Reviewing an antibody Fv against the Mrr-like N-terminal domain

The binder covers a mostly helical face of the target, with a short strand and loops at its edge. Exposed aromatic and greasy side chains sit in the middle of this face, and charged groups, many of them basic, surround them. The target is a restriction system protein Mrr-like N-terminal domain-containing protein from Lactobacillaceae, and the sequence shown may be one domain of it. The binder is an antibody Fv, a heavy variable domain (H:) paired with a light one (L:). The structures are predicted, and the binding outcomes are computed estimates from the modelled interfaces; nothing here has been measured.

Target sequence: MFDYTTATRDQKEEFLQDKILICLQATKQPMTNAQIREYLLKHVDELPANVTKLTTSKKGSVYSDFQIRVNMSITSLYKGGLVDHPKRGVTELTQLGKSINLNTGRKHMHKLIVEGWQK

Starting design, the first baseline: VH: QVQLVQSGGGVVQPRRSLRLSCAASGFTFSSYFMHWVRQAPGKGLEWVAVIFDDGSDKYYADSVKGRFTVSRDNSKNTLYLQMNSLRAEDTSVYYCARGIYYYSGGRLQSEEFGTWGQGTLVTVSS VL: QPVLTQPPSASGSPGQRVTISCSGSSSNIGSSSFNWYQQLPGTAPKLLIYSNNRRPSGVPDRFSGSKSGTSASLAISGLQSEDEAVYYCAADDDSAGSFEVFGGGTKLTVL

A model of the two together, with the target as the first chain:
Amino acid sequence: MFDYTTATRDQKEEFLQDKILICLQATKQPMTNAQIREYLLKHVDELPANVTKLTTSKKGSVYSDFQIRVNMSITSLYKGGLVDHPKRGVTELTQLGKSINLNTGRKHMHKLIVEGWQK
Amino acid sequence: QVQLVQSGGGVVQPRRSLRLSCAASGFTFSSYFMHWVRQAPGKGLEWVAVIFDDGSDKYYADSVKGRFTVSRDNSKNTLYLQMNSLRAEDTSVYYCARGIYYYSGGRLQSEEFGTWGQGTLVTVSS
Amino acid sequence: QPVLTQPPSASGSPGQRVTISCSGSSSNIGSSSFNWYQQLPGTAPKLLIYSNNRRPSGVPDRFSGSKSGTSASLAISGLQSEDEAVYYCAADDDSAGSFEVFGGGTKLTVL
């Protein structure tokens, strides 16, 4: 079982890439970043109950680590050609994203993401 | 030629506002995260802000959060920094920079700044 | 207090080898790759090393980077007068919002 709490930043983002793809495949509609986060909190059992807990930086500003990890994961899917942004802050699957089955296509998706960031 | 050309600096009084611009050419602007980095006179580099490739997400250093707003117009290949409620400690040369992430060892690695603008001086003085 | 700690100065004579250190933590250098930037007097910074030890096109091979644990090092061999600059290490940092932080810079003087 994936342990989100002890995972590294990159492991969290890789895990979230899978879960976001599944979310968009299940809902079959464009979603905002907030709608995606709400879906994950409701449906992804590996996320700890306090995952959205605010983190105070040493300089008094606060960003949610979970929000950053989700937003970076959405960007990775976009770079890999698995999602599009029909408008600012909205994400939907591409035809390629609809076609990916993570049981058989995870390695291919990862390769697309790596290549997309290196472009 | 990949290029970032900056404008909009100057001398302003405390609590006033300025808007900096950074015009991009020679690359697909809408595919890259863009950053602002500043350098106070005689001091080191301080990261200020990032805006994601589609403009949907923005993050700021604690020192400017709530006062500065980064934005972009991908149709005009231009990055902006709106600086409100300016303070003396905001006096710096402001640089725009193109952010590039890379994969190494199968993992997304730290961001690097391969292209910088020429810098724009902002002086906050009464 | 910079998150990444560099010595404030370094020096060497032409032809010598100089190393510049950068100390970080598990939240930055220990968990991610790092970069080096060169800033010549009066100019914008220039990327010198990325991905710990890779050089962009146009950077001579006498510049090299390395990483050990939570520390990074820049080595400059065959020192030349035009290498006189300030050198910054950089990495992203989870405690700084997962975005780029810079070391305090090392002013290299060529004697």
């Amino acid at each position: 079982m994936f342990d989100y709490t002890t995972a590294t930043r990159d492991q969290k983002e890789e895990f979230l890439q899978d879960k976001i793809l599944i979310c968009l495949q299940a809902t079959k509609q464009p979603m905002t970043n907030a709608q995606i986060r709400e879906y994950l909190l409701k449906h992804v059992d590996e996320l700890p109950a306090n995952v959205t807990k605010l983190t105070t930086s040493k300089k008094g500003s606060v960003y949610s680590d979970f929000q950053i990890r989700v937003n970076m994961s959405i960007t990775s899917l976009y770079k890999g050609g698995l999602v599009d942004h029909p408008k600012r802050g909205v994400t939907e699957l591409t035809q390629l994203g609809k076609s990916i089955n993570l049981n058989t296509g995870r390695k291919h998706m990862h390769k697309l993401i790596v290549e997309g960031w290196q472009k | 030629q990949v290029q970032l050309v900056q404008s909009g600096g100057g001398v302003v009084q405390p609590r006033r506002s300025l808007r900096l611009s950074c015009a991009a050419s020679g690359f697909t602007f809408s595919s890259y995260f863009m950053h602002w980095v500043r350098q106070a006179p005689g001091k080191g580099l301080e990261w200020v802000a990032v805006i994601f490739d589609d403009g949907s997400d923005k993050y700021y250093a604690d020192s400017v959060k709530g006062r500065f707003t980064v934005s972009r117009d991908n149709s005009k290949n231009t990055l902006y920094l709106q600086m409100n409620s300016l303070r003396a400690e905001d006096t710096s040369v402001y640089y725009c920079a193109r952010g590039i992430y890379y994969y190494s060892g199968g993992r997304l690695q730290s961001e690097e700044f391969g292209t910088w603008g020429q810098g724009t001086l902002v002086t906050v003085s009464s | 207090q910079p998150v990444l700690t560099q010595p404030p100065s370094a020096s060497g004579s032409p032809g010598q080898r100089v190393t510049i250190s950068c100390s970080g933590s598990s939240s930055n250098i220990g968990s991610s790759s790092f970069n080096w930037y060169q800033q010549l007097p009066g100019t914008a910074p220039k990327l010198l090393i990325y991905s710990n030890n890779r050089r962009p096109s146009g950077v001579p091979d006498r510049f090299s980077g390395s990483k050990s644990g939570t520390s990074a090092s820049l080595a400059i061999s065959g020192l030349q007068s035009e290498d006189e600059a300030v050198y910054y290490c950089a990495a992203d940092d989870d405690s700084a919002g997962s975005f780029e932080v810079f070391g305090g810079g090392t002013k290299l003087t060529v004697l």

Residues are numbered sequentially along each chain, not by an antibody scheme. Binder residues carry H: or L:, and target residues are called such.

In the starting model, H:Phe33, H:Tyr101 and H:Tyr103 pack around target Trp117, with H:Phe52 beside them on target Asn71 and Met72. H:Tyr59 lies on target Tyr63 and Ile68 and hydrogen-bonds to target Asn71. Acidic residues meet the basic rim: H:Asp53 pairs with target Lys79, while L:Asp92 and L:Asp94 pair with target Arg9. H:Arg107 reaches the other way, to target Asp10.

Candidate 1 changes H: tyrosine 103 to phenylalanine and H: arginine 107 to lysine, and it strongly underperforms the baseline in silico. In the baseline, H:Tyr103 packs on target Ile113, Val114 and Trp117, and H:Arg107 forms a salt bridge with target Asp10. Both substitutions are conservative, one keeping the ring and the other the positive charge, yet the model no longer places the binder reliably. The contacts do not explain so large a drop. The baseline stays.

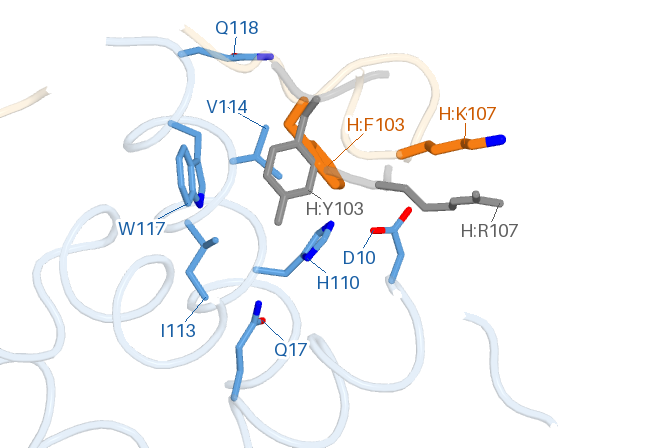
H: tyrosine 103 to phenylalanine and H: arginine 107 to lysine, near target Asp10, Val114 and Trp117, with the old side chains gray, the new ones orange and the target's residues blue. Throughout, dashed lines are the polar contacts of just the one model drawn; the discussion ignores those that don't recur across predictions.

Candidate 2 combines four heavy-chain substitutions: H: tyrosine 32 to glutamate, H: aspartate 54 to arginine, H: tyrosine 59 to lysine and H: glycine 106 to serine. Predicted binding is greatly reduced, and the baseline is kept. H:Tyr32 had only a light contact with target Lys119, and H:Gly106 grazed target Glu14 and His110. H:Asp54 packed on target His85, and H:Tyr59 on target Tyr63 and Ile68. No dependable docked arrangement remains. Replacing an aromatic ring with a charged chain at H:59 may be part of the problem, but the four changes cannot be separated.

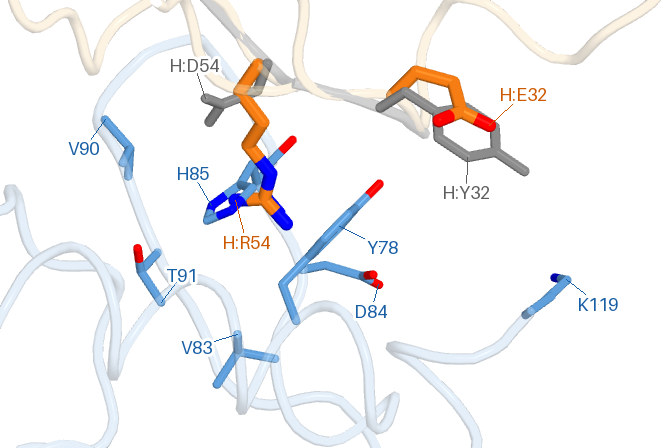
H: aspartate 54 to arginine and H: tyrosine 32 to glutamate, shown near target His85 and Lys119.

Candidate 3 pairs H: aspartate 54 to asparagine with H: tyrosine 59 to leucine; the calculation strongly disfavors it. The aspartate had rested on target His85, while the tyrosine packed on target Tyr63 and Ile68 and hydrogen-bonded to target Asn71. Neither new residue has a trustworthy placement. Leucine is greasy but has no aromatic ring, which may suit this patch less well. The baseline is unchanged.

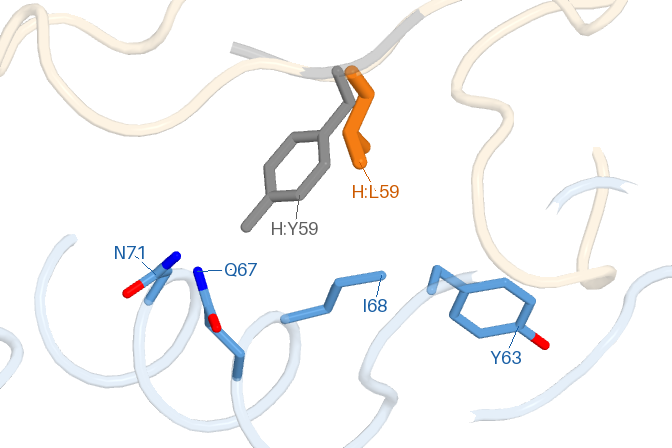
H: tyrosine 59 to leucine, with target Tyr63, Ile68 and Asn71.

Candidate 4 brings H: tyrosine 32 to phenylalanine, H: aspartate 54 to glutamate, H: tyrosine 59 to tryptophan and H: tyrosine 101 to tryptophan. Its predicted affinity decreases sharply, so the baseline holds. Before the change, H:Tyr101 packed on target Met72 and Trp117, H:Tyr59 covered target Tyr63 and Ile68, H:Asp54 sat on target His85, and H:Tyr32 made a marginal contact with target Lys119. Charge is preserved at H:54 and aromaticity at the other three positions, yet the modelled interface becomes unreliable. The extra bulk of two tryptophans may be hard to accommodate, though no single change can be blamed.

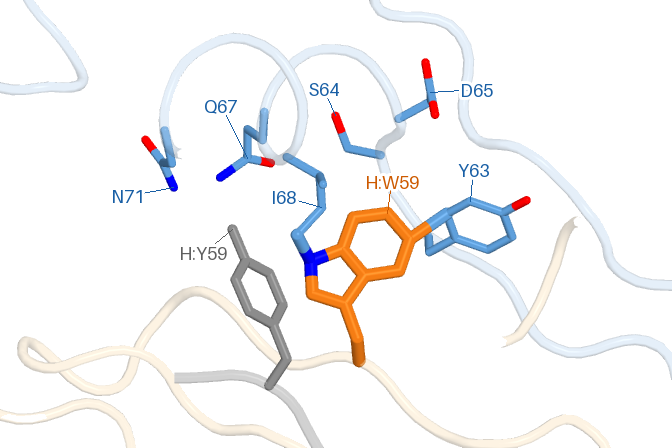
H: tyrosine 59 to tryptophan, with target Tyr63, Ile68 and Asn71.

Candidate 5 has H: phenylalanine 52 to tryptophan and L: serine 98 to asparagine, and it falls far below the baseline in predicted binding. H:Phe52 had packed on target Asn71 and Met72, and L:Ser98 had hydrogen-bonded to target Arg69. The model gives no dependable position for either replacement. Both new side chains are larger, and that added size may be poorly tolerated. The starting design remains the baseline.

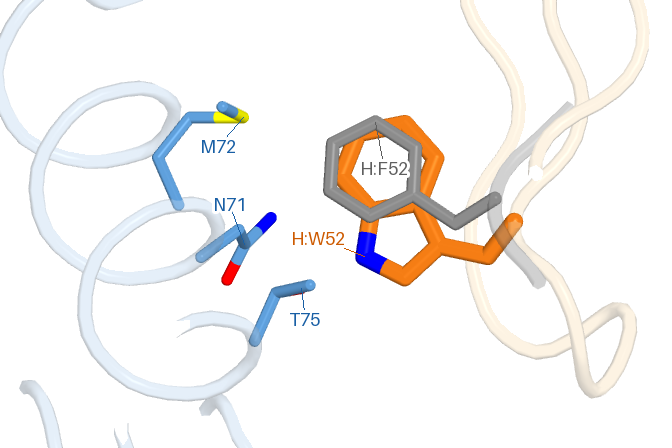
H: phenylalanine 52 to tryptophan, beside target Asn71, Met72 and Thr75.

Candidate 6 carries H: tyrosine 32 to histidine, H: glycine 99 to alanine, H: tyrosine 103 to phenylalanine and H: glutamine 109 to lysine. It strongly outperforms the baseline in silico and replaces it. H:Gln109 had no steady target contact; H:Lys109 now forms a salt bridge with target Glu13, packs on target Trp117, and makes backbone hydrogen bonds to target Arg9 and Asp10. H:Phe103 packs on target Val114, Trp117 and Gln118. H:His32 still only grazes target Lys119, and H:Ala99 makes no steady contact. The binder also shifts: H:Arg107 exchanges target Asp10 for a salt bridge with target Glu14, while H:Leu108 gives up its packing on target Trp117. The new opposite-charge pairing at H:109 plausibly helps, but the gain belongs to the whole set. Phenylalanine at H:103, also present in candidate 1, is evidently compatible with a good prediction.

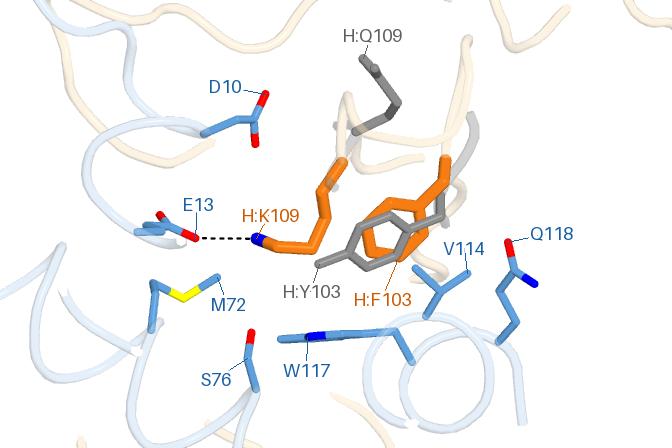
H: tyrosine 103 to phenylalanine and H: glutamine 109 to lysine, near target Glu13, Val114, Trp117 and Gln118.

Candidate 7 tests H: serine 31 to arginine, H: phenylalanine 52 to tyrosine, L: phenylalanine 99 to arginine and L: valine 101 to phenylalanine on this new baseline. It underperforms in silico and is not carried forward. H:Arg31 keeps the backbone hydrogen bond to target Lys79 and adds contacts with target Gly116 and Lys119, but its positive charge lies close to that of Lys79. H:Tyr52 retains target Met72 and loses target Asn71. L:Arg99 loses the packing on target Lys58, and L:101 touches nothing steadily before or after. In the shifted arrangement, H:Tyr101 also leaves target Met72. Repulsion between like charges at H:31 is a plausible cost, though not an isolated one.

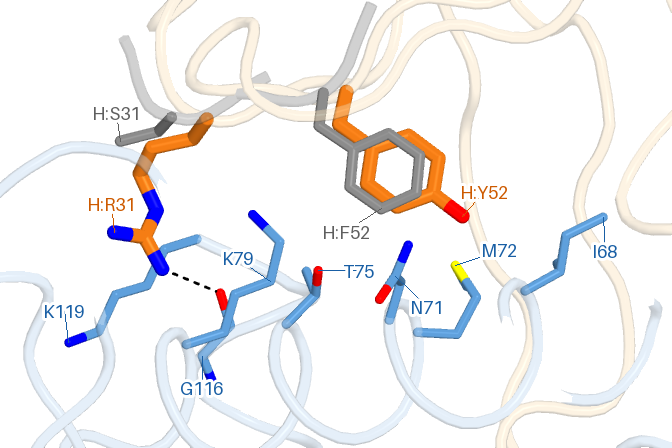
H: serine 31 to arginine and H: phenylalanine 52 to tyrosine, near target Asn71, Met72, Lys79 and Lys119.

Candidate 8 introduces H: aspartate 54 to alanine, H: phenylalanine 103 to histidine, H: glycine 106 to proline and L: phenylalanine 99 to glutamine. Predicted binding is severely reduced, leaving the baseline in place. H:Asp54 and H:Gly106 had made backbone hydrogen bonds to target Arg88 and His110 respectively. H:Phe103 had packed on target Val114, Trp117 and Gln118, and L:Phe99 on target Lys58. The modelled binding arrangement is no longer reliable. Histidine is more polar than phenylalanine and may be a poorer partner for target Val114 and Trp117, but three other changes accompany it.

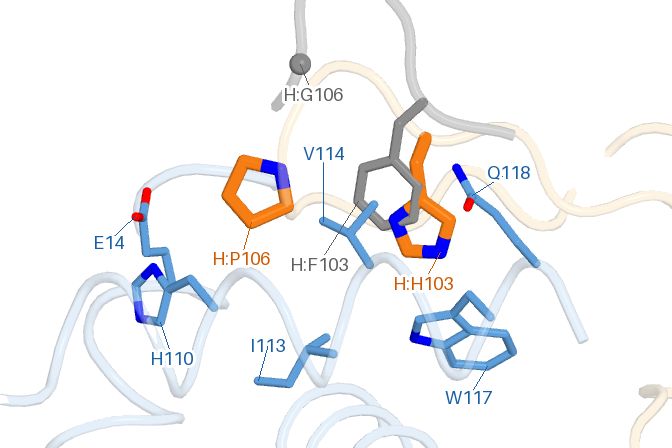
H: phenylalanine 103 to histidine and H: glycine 106 to proline, near target His110, Val114 and Trp117.

Candidate 9 joins H: aspartate 53 to glutamate with L: alanine 96 to serine. The calculation disfavors the pair, and the baseline stays. H:Asp53 had a salt bridge with target Lys79; H:Glu53 instead hydrogen-bonds to target Thr75 and His85 and packs on both and on target Tyr78. On the light chain, the backbone hydrogen bond from L:96 to target Thr56 disappears, as does the one from L:Gly97 to target Arg69. H:Lys109 loses its backbone hydrogen bonds to target Arg9 and Asp10. These losses may outweigh the new contacts around H:Glu53, but the two substitutions are not separated.

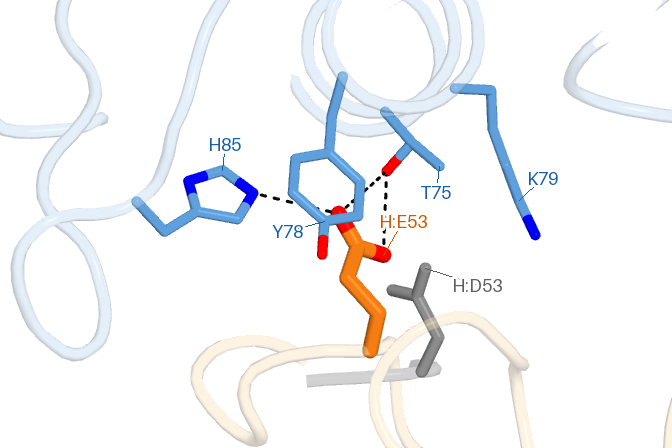
H: aspartate 53 to glutamate, with target Thr75, Tyr78, Lys79 and His85.

Candidate 10 makes H: aspartate 57 to serine and L: serine 31 to glycine. Predicted binding is improved, and this becomes the baseline. The aspartate had hydrogen-bonded to and packed on target Asn71; the smaller serine keeps the hydrogen bond. L:31 has no steady target contact in either form. A negative charge therefore seems unnecessary at H:57, where a small polar group suffices, but the contacts do not show where the improvement comes from.

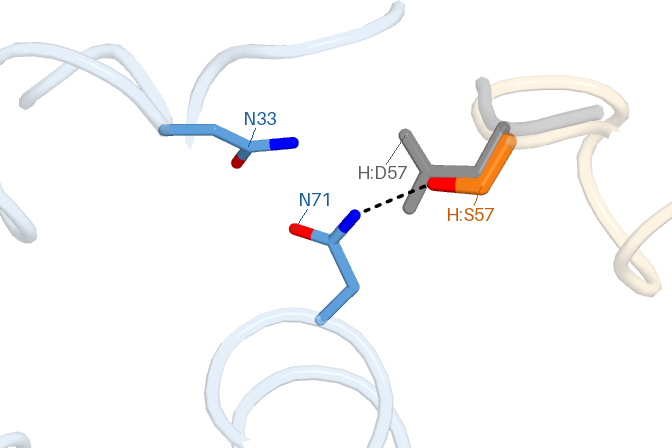
H: aspartate 57 to serine, with target Asn33 and Asn71.

Candidate 11 places H: aspartate 54 to valine alongside H: phenylalanine 103 to arginine. Its predicted affinity decreases greatly, and it is set aside. H:Val54 packs on target Tyr78 but loses the backbone hydrogen bond to target Arg88. H:Arg103 abandons target Val114 and Trp117, keeping only a faint contact with target Gln118. The binder shifts, and H:Arg107 moves its salt bridge from target Glu14 to Asp10. A charged chain where an aromatic ring had packed is a likely contributor, with H:54 possibly adding to the loss.

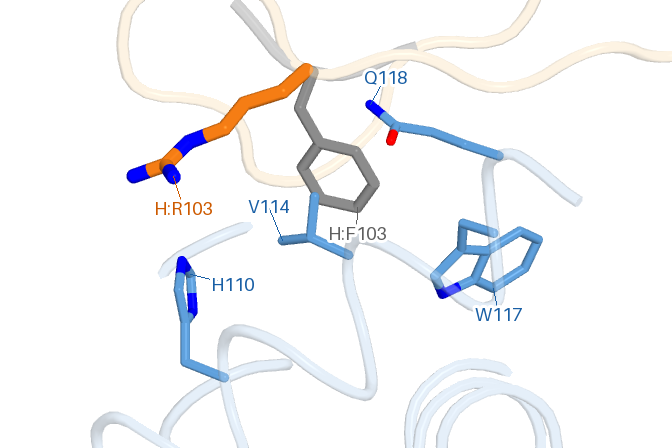
H: phenylalanine 103 to arginine, near target Val114, Trp117 and Gln118.

Candidate 12 includes H: phenylalanine 52 to leucine, H: glycine 55 to serine, H: tyrosine 101 to arginine and L: glycine 97 to leucine. It underperforms the baseline by a wide margin in silico and does not advance. H:Phe52 had packed on target Asn71 and Met72, and H:Tyr101 on target Trp117; H:Gly55 and L:Gly97 had only slight contacts, with target Arg88 and Thr56. The binder cannot be placed dependably. Two aromatic rings are lost at once, one of them to a charged chain, which may undermine the packing.

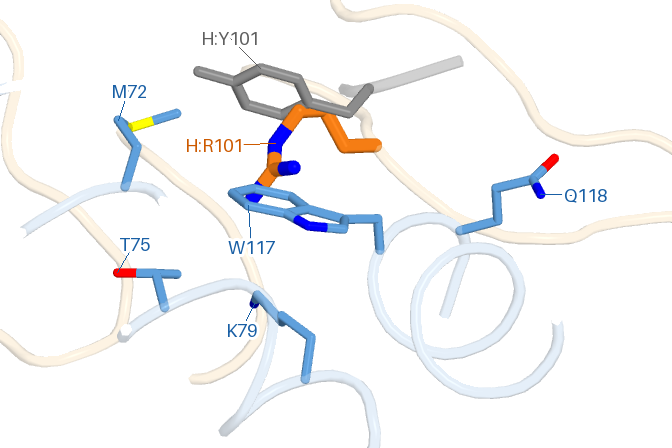
H: tyrosine 101 to arginine, near target Met72, Lys79 and Trp117.

Candidate 13 substitutes H: phenylalanine 52 to leucine and H: tyrosine 59 to arginine; predicted binding is again far below the baseline, which remains in force. The phenylalanine had packed on target Asn71 and Met72. The tyrosine had covered target Tyr63 and Ile68 and hydrogen-bonded to target Asn71. With both rings gone, the modelled arrangement is unreliable. Loss of aromatic packing is a reasonable inference, but its share at each position is unknown.

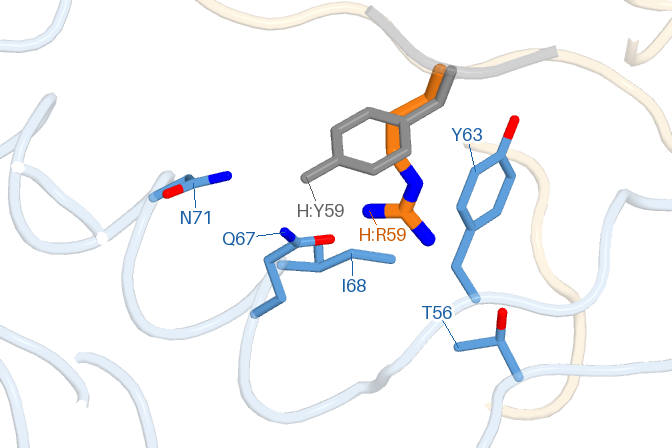
H: tyrosine 59 to arginine, near target Tyr63, Ile68 and Asn71.

Candidate 14 takes H: tyrosine 59 to phenylalanine and H: arginine 107 to phenylalanine. Predicted binding is essentially unchanged, so the baseline is retained. H:Phe59 still packs on target Tyr63 and Ile68 but gives up the hydrogen bond to target Asn71. H:Phe107 packs on target His110 and loses the salt bridge with target Glu14. The ring at H:59 may matter more than its hydroxyl, although one substitution could be masking the effect of the other.

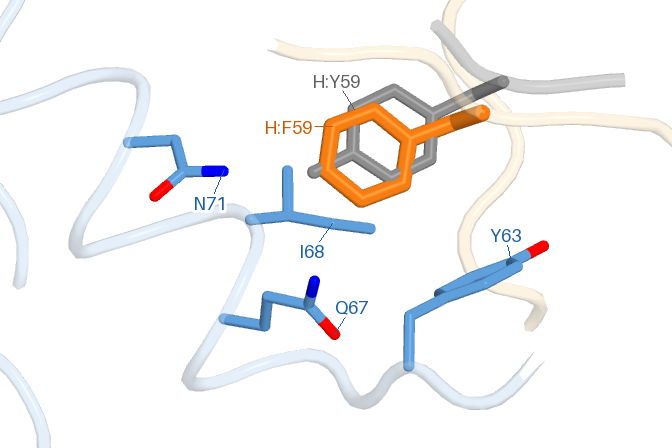
H: tyrosine 59 to phenylalanine, with target Tyr63, Ile68 and Asn71.

Candidate 15 sets H: aspartate 54 to proline and L: aspartate 94 to tyrosine, and it is strongly disfavored by the calculation. The baseline is not replaced. H:Asp54 had made a backbone hydrogen bond to target Arg88, and L:Asp94 a salt bridge with target Arg9. Neither new side chain has a credible placement. Tyrosine cannot supply the negative charge that paired with target Arg9, a plausible part of the loss, while the contribution of proline remains unresolved.

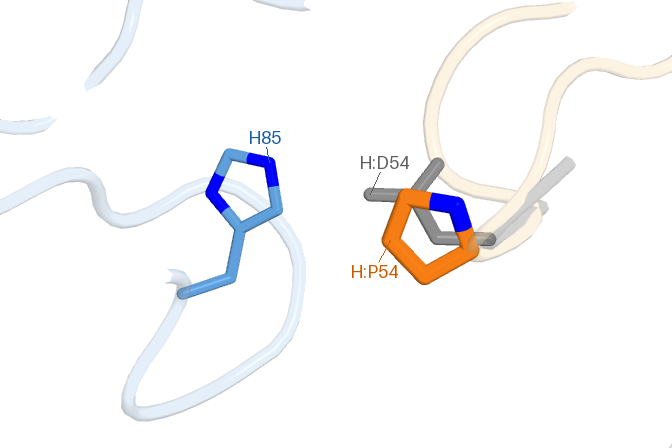
H: aspartate 54 to proline, near target His85.

Candidate 16 unites H: aspartate 53 to glutamate with H: arginine 107 to lysine. It outperforms the baseline in silico and takes its place. H:Glu53 trades the salt bridge with target Lys79 for hydrogen bonds to target Thr75 and His85, with packing on both and on target Tyr78. H:Lys107 gives up target Glu14 and only skims target Asp10. Elsewhere, H:Ser30 gains a backbone hydrogen bond to target Tyr78, H:His32 bonds through its side chain to the backbone of target Lys119, and H:Asp54 packs on target His85. Contacts with target Tyr63 from H:59, H:60 and H:65 are lost. The longer acidic side chain at H:53 may help by reaching more partners, but candidate 9 shows that it does not guarantee improvement.

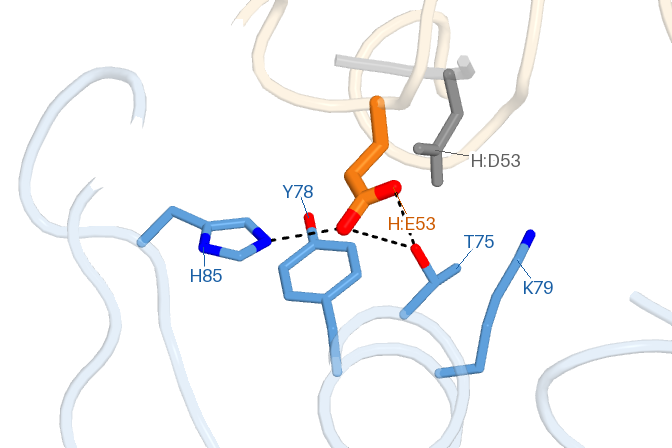
H: aspartate 53 to glutamate, with target Thr75, Tyr78, Lys79 and His85.

Candidate 17 alters only the light chain, with L: serine 32 to tryptophan and L: phenylalanine 99 to tyrosine. Predicted binding drops sharply, and the baseline stands. L:Ser32 had no steady target contact, and L:Phe99 only lightly touched target Ile68 and Met72. The model loses a dependable arrangement. The large tryptophan may be difficult to fit, but the earlier contacts do not explain the scale of the loss.

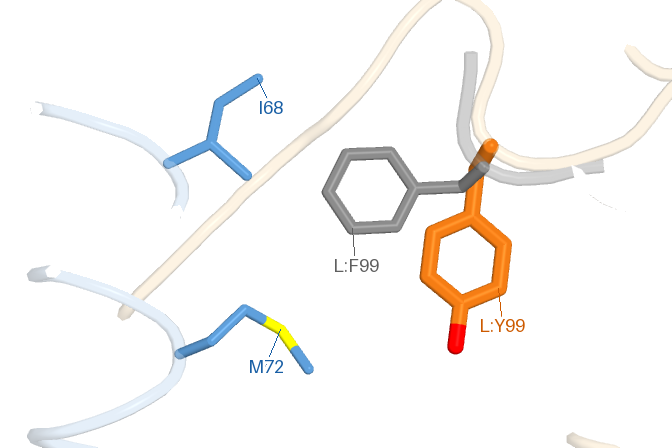
L: phenylalanine 99 to tyrosine, near target Ile68 and Met72.

The overall best is candidate 16, which strongly outperforms the starting design in silico. It combines the substitutions carried forward from candidates 6 and 10 with its own two.

Best design: VH: QVQLVQSGGGVVQPRRSLRLSCAASGFTFSSHFMHWVRQAPGKGLEWVAVIFEDGSSKYYADSVKGRFTVSRDNSKNTLYLQMNSLRAEDTSVYYCARAIYYFSGGKLKSEEFGTWGQGTLVTVSS VL: QPVLTQPPSASGSPGQRVTISCSGSSSNIGGSSFNWYQQLPGTAPKLLIYSNNRRPSGVPDRFSGSKSGTSASLAISGLQSEDEAVYYCAADDDSAGSFEVFGGGTKLTVL

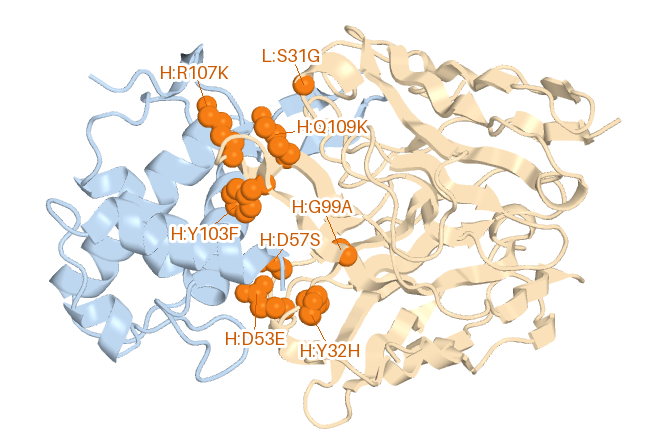
The whole final complex, with the target pale blue, the binder pale orange, and the side chains that differ from the start as orange spheres.

For this target, the predictions favor an aromatic center. H:Phe33, H:Tyr101 and H:Phe103 gather around target Trp117, with H:Phe52 on target Asn71 and Met72. At H:103, tyrosine and phenylalanine both occur in well-placed models, whereas the candidates with histidine or arginine fare badly. At H:52, every tested replacement sits in a losing candidate, so phenylalanine is the cautious choice. At H:59, tyrosine or phenylalanine is favored over leucine, tryptophan, lysine or arginine, though those comparisons always include other changes.

Around that center, the predictions favor acidic or small polar side chains facing the basic rim. L:Asp92 and L:Asp94 both pair with target Arg9. H:Asp54 is worth keeping: its final contacts reach target His85, Arg88 and Gly89, and all six alternatives tried there appear in losing combinations. H:53 accepts aspartate or glutamate, depending on its companions, and serine suits H:57 beside target Asn71. Extra positive charge near target Lys79 looks unwise.

H:107 appears more permissive, since lysine appears in the best design and phenylalanine in an equivalent one. H:Lys109 can pair with target Glu13, but that contact is not a steady feature of the final model and deserves less weight. Above all, the predictions favor keeping the aromatic center and acidic rim intact while testing small changes singly, because most of these effects remain entangled.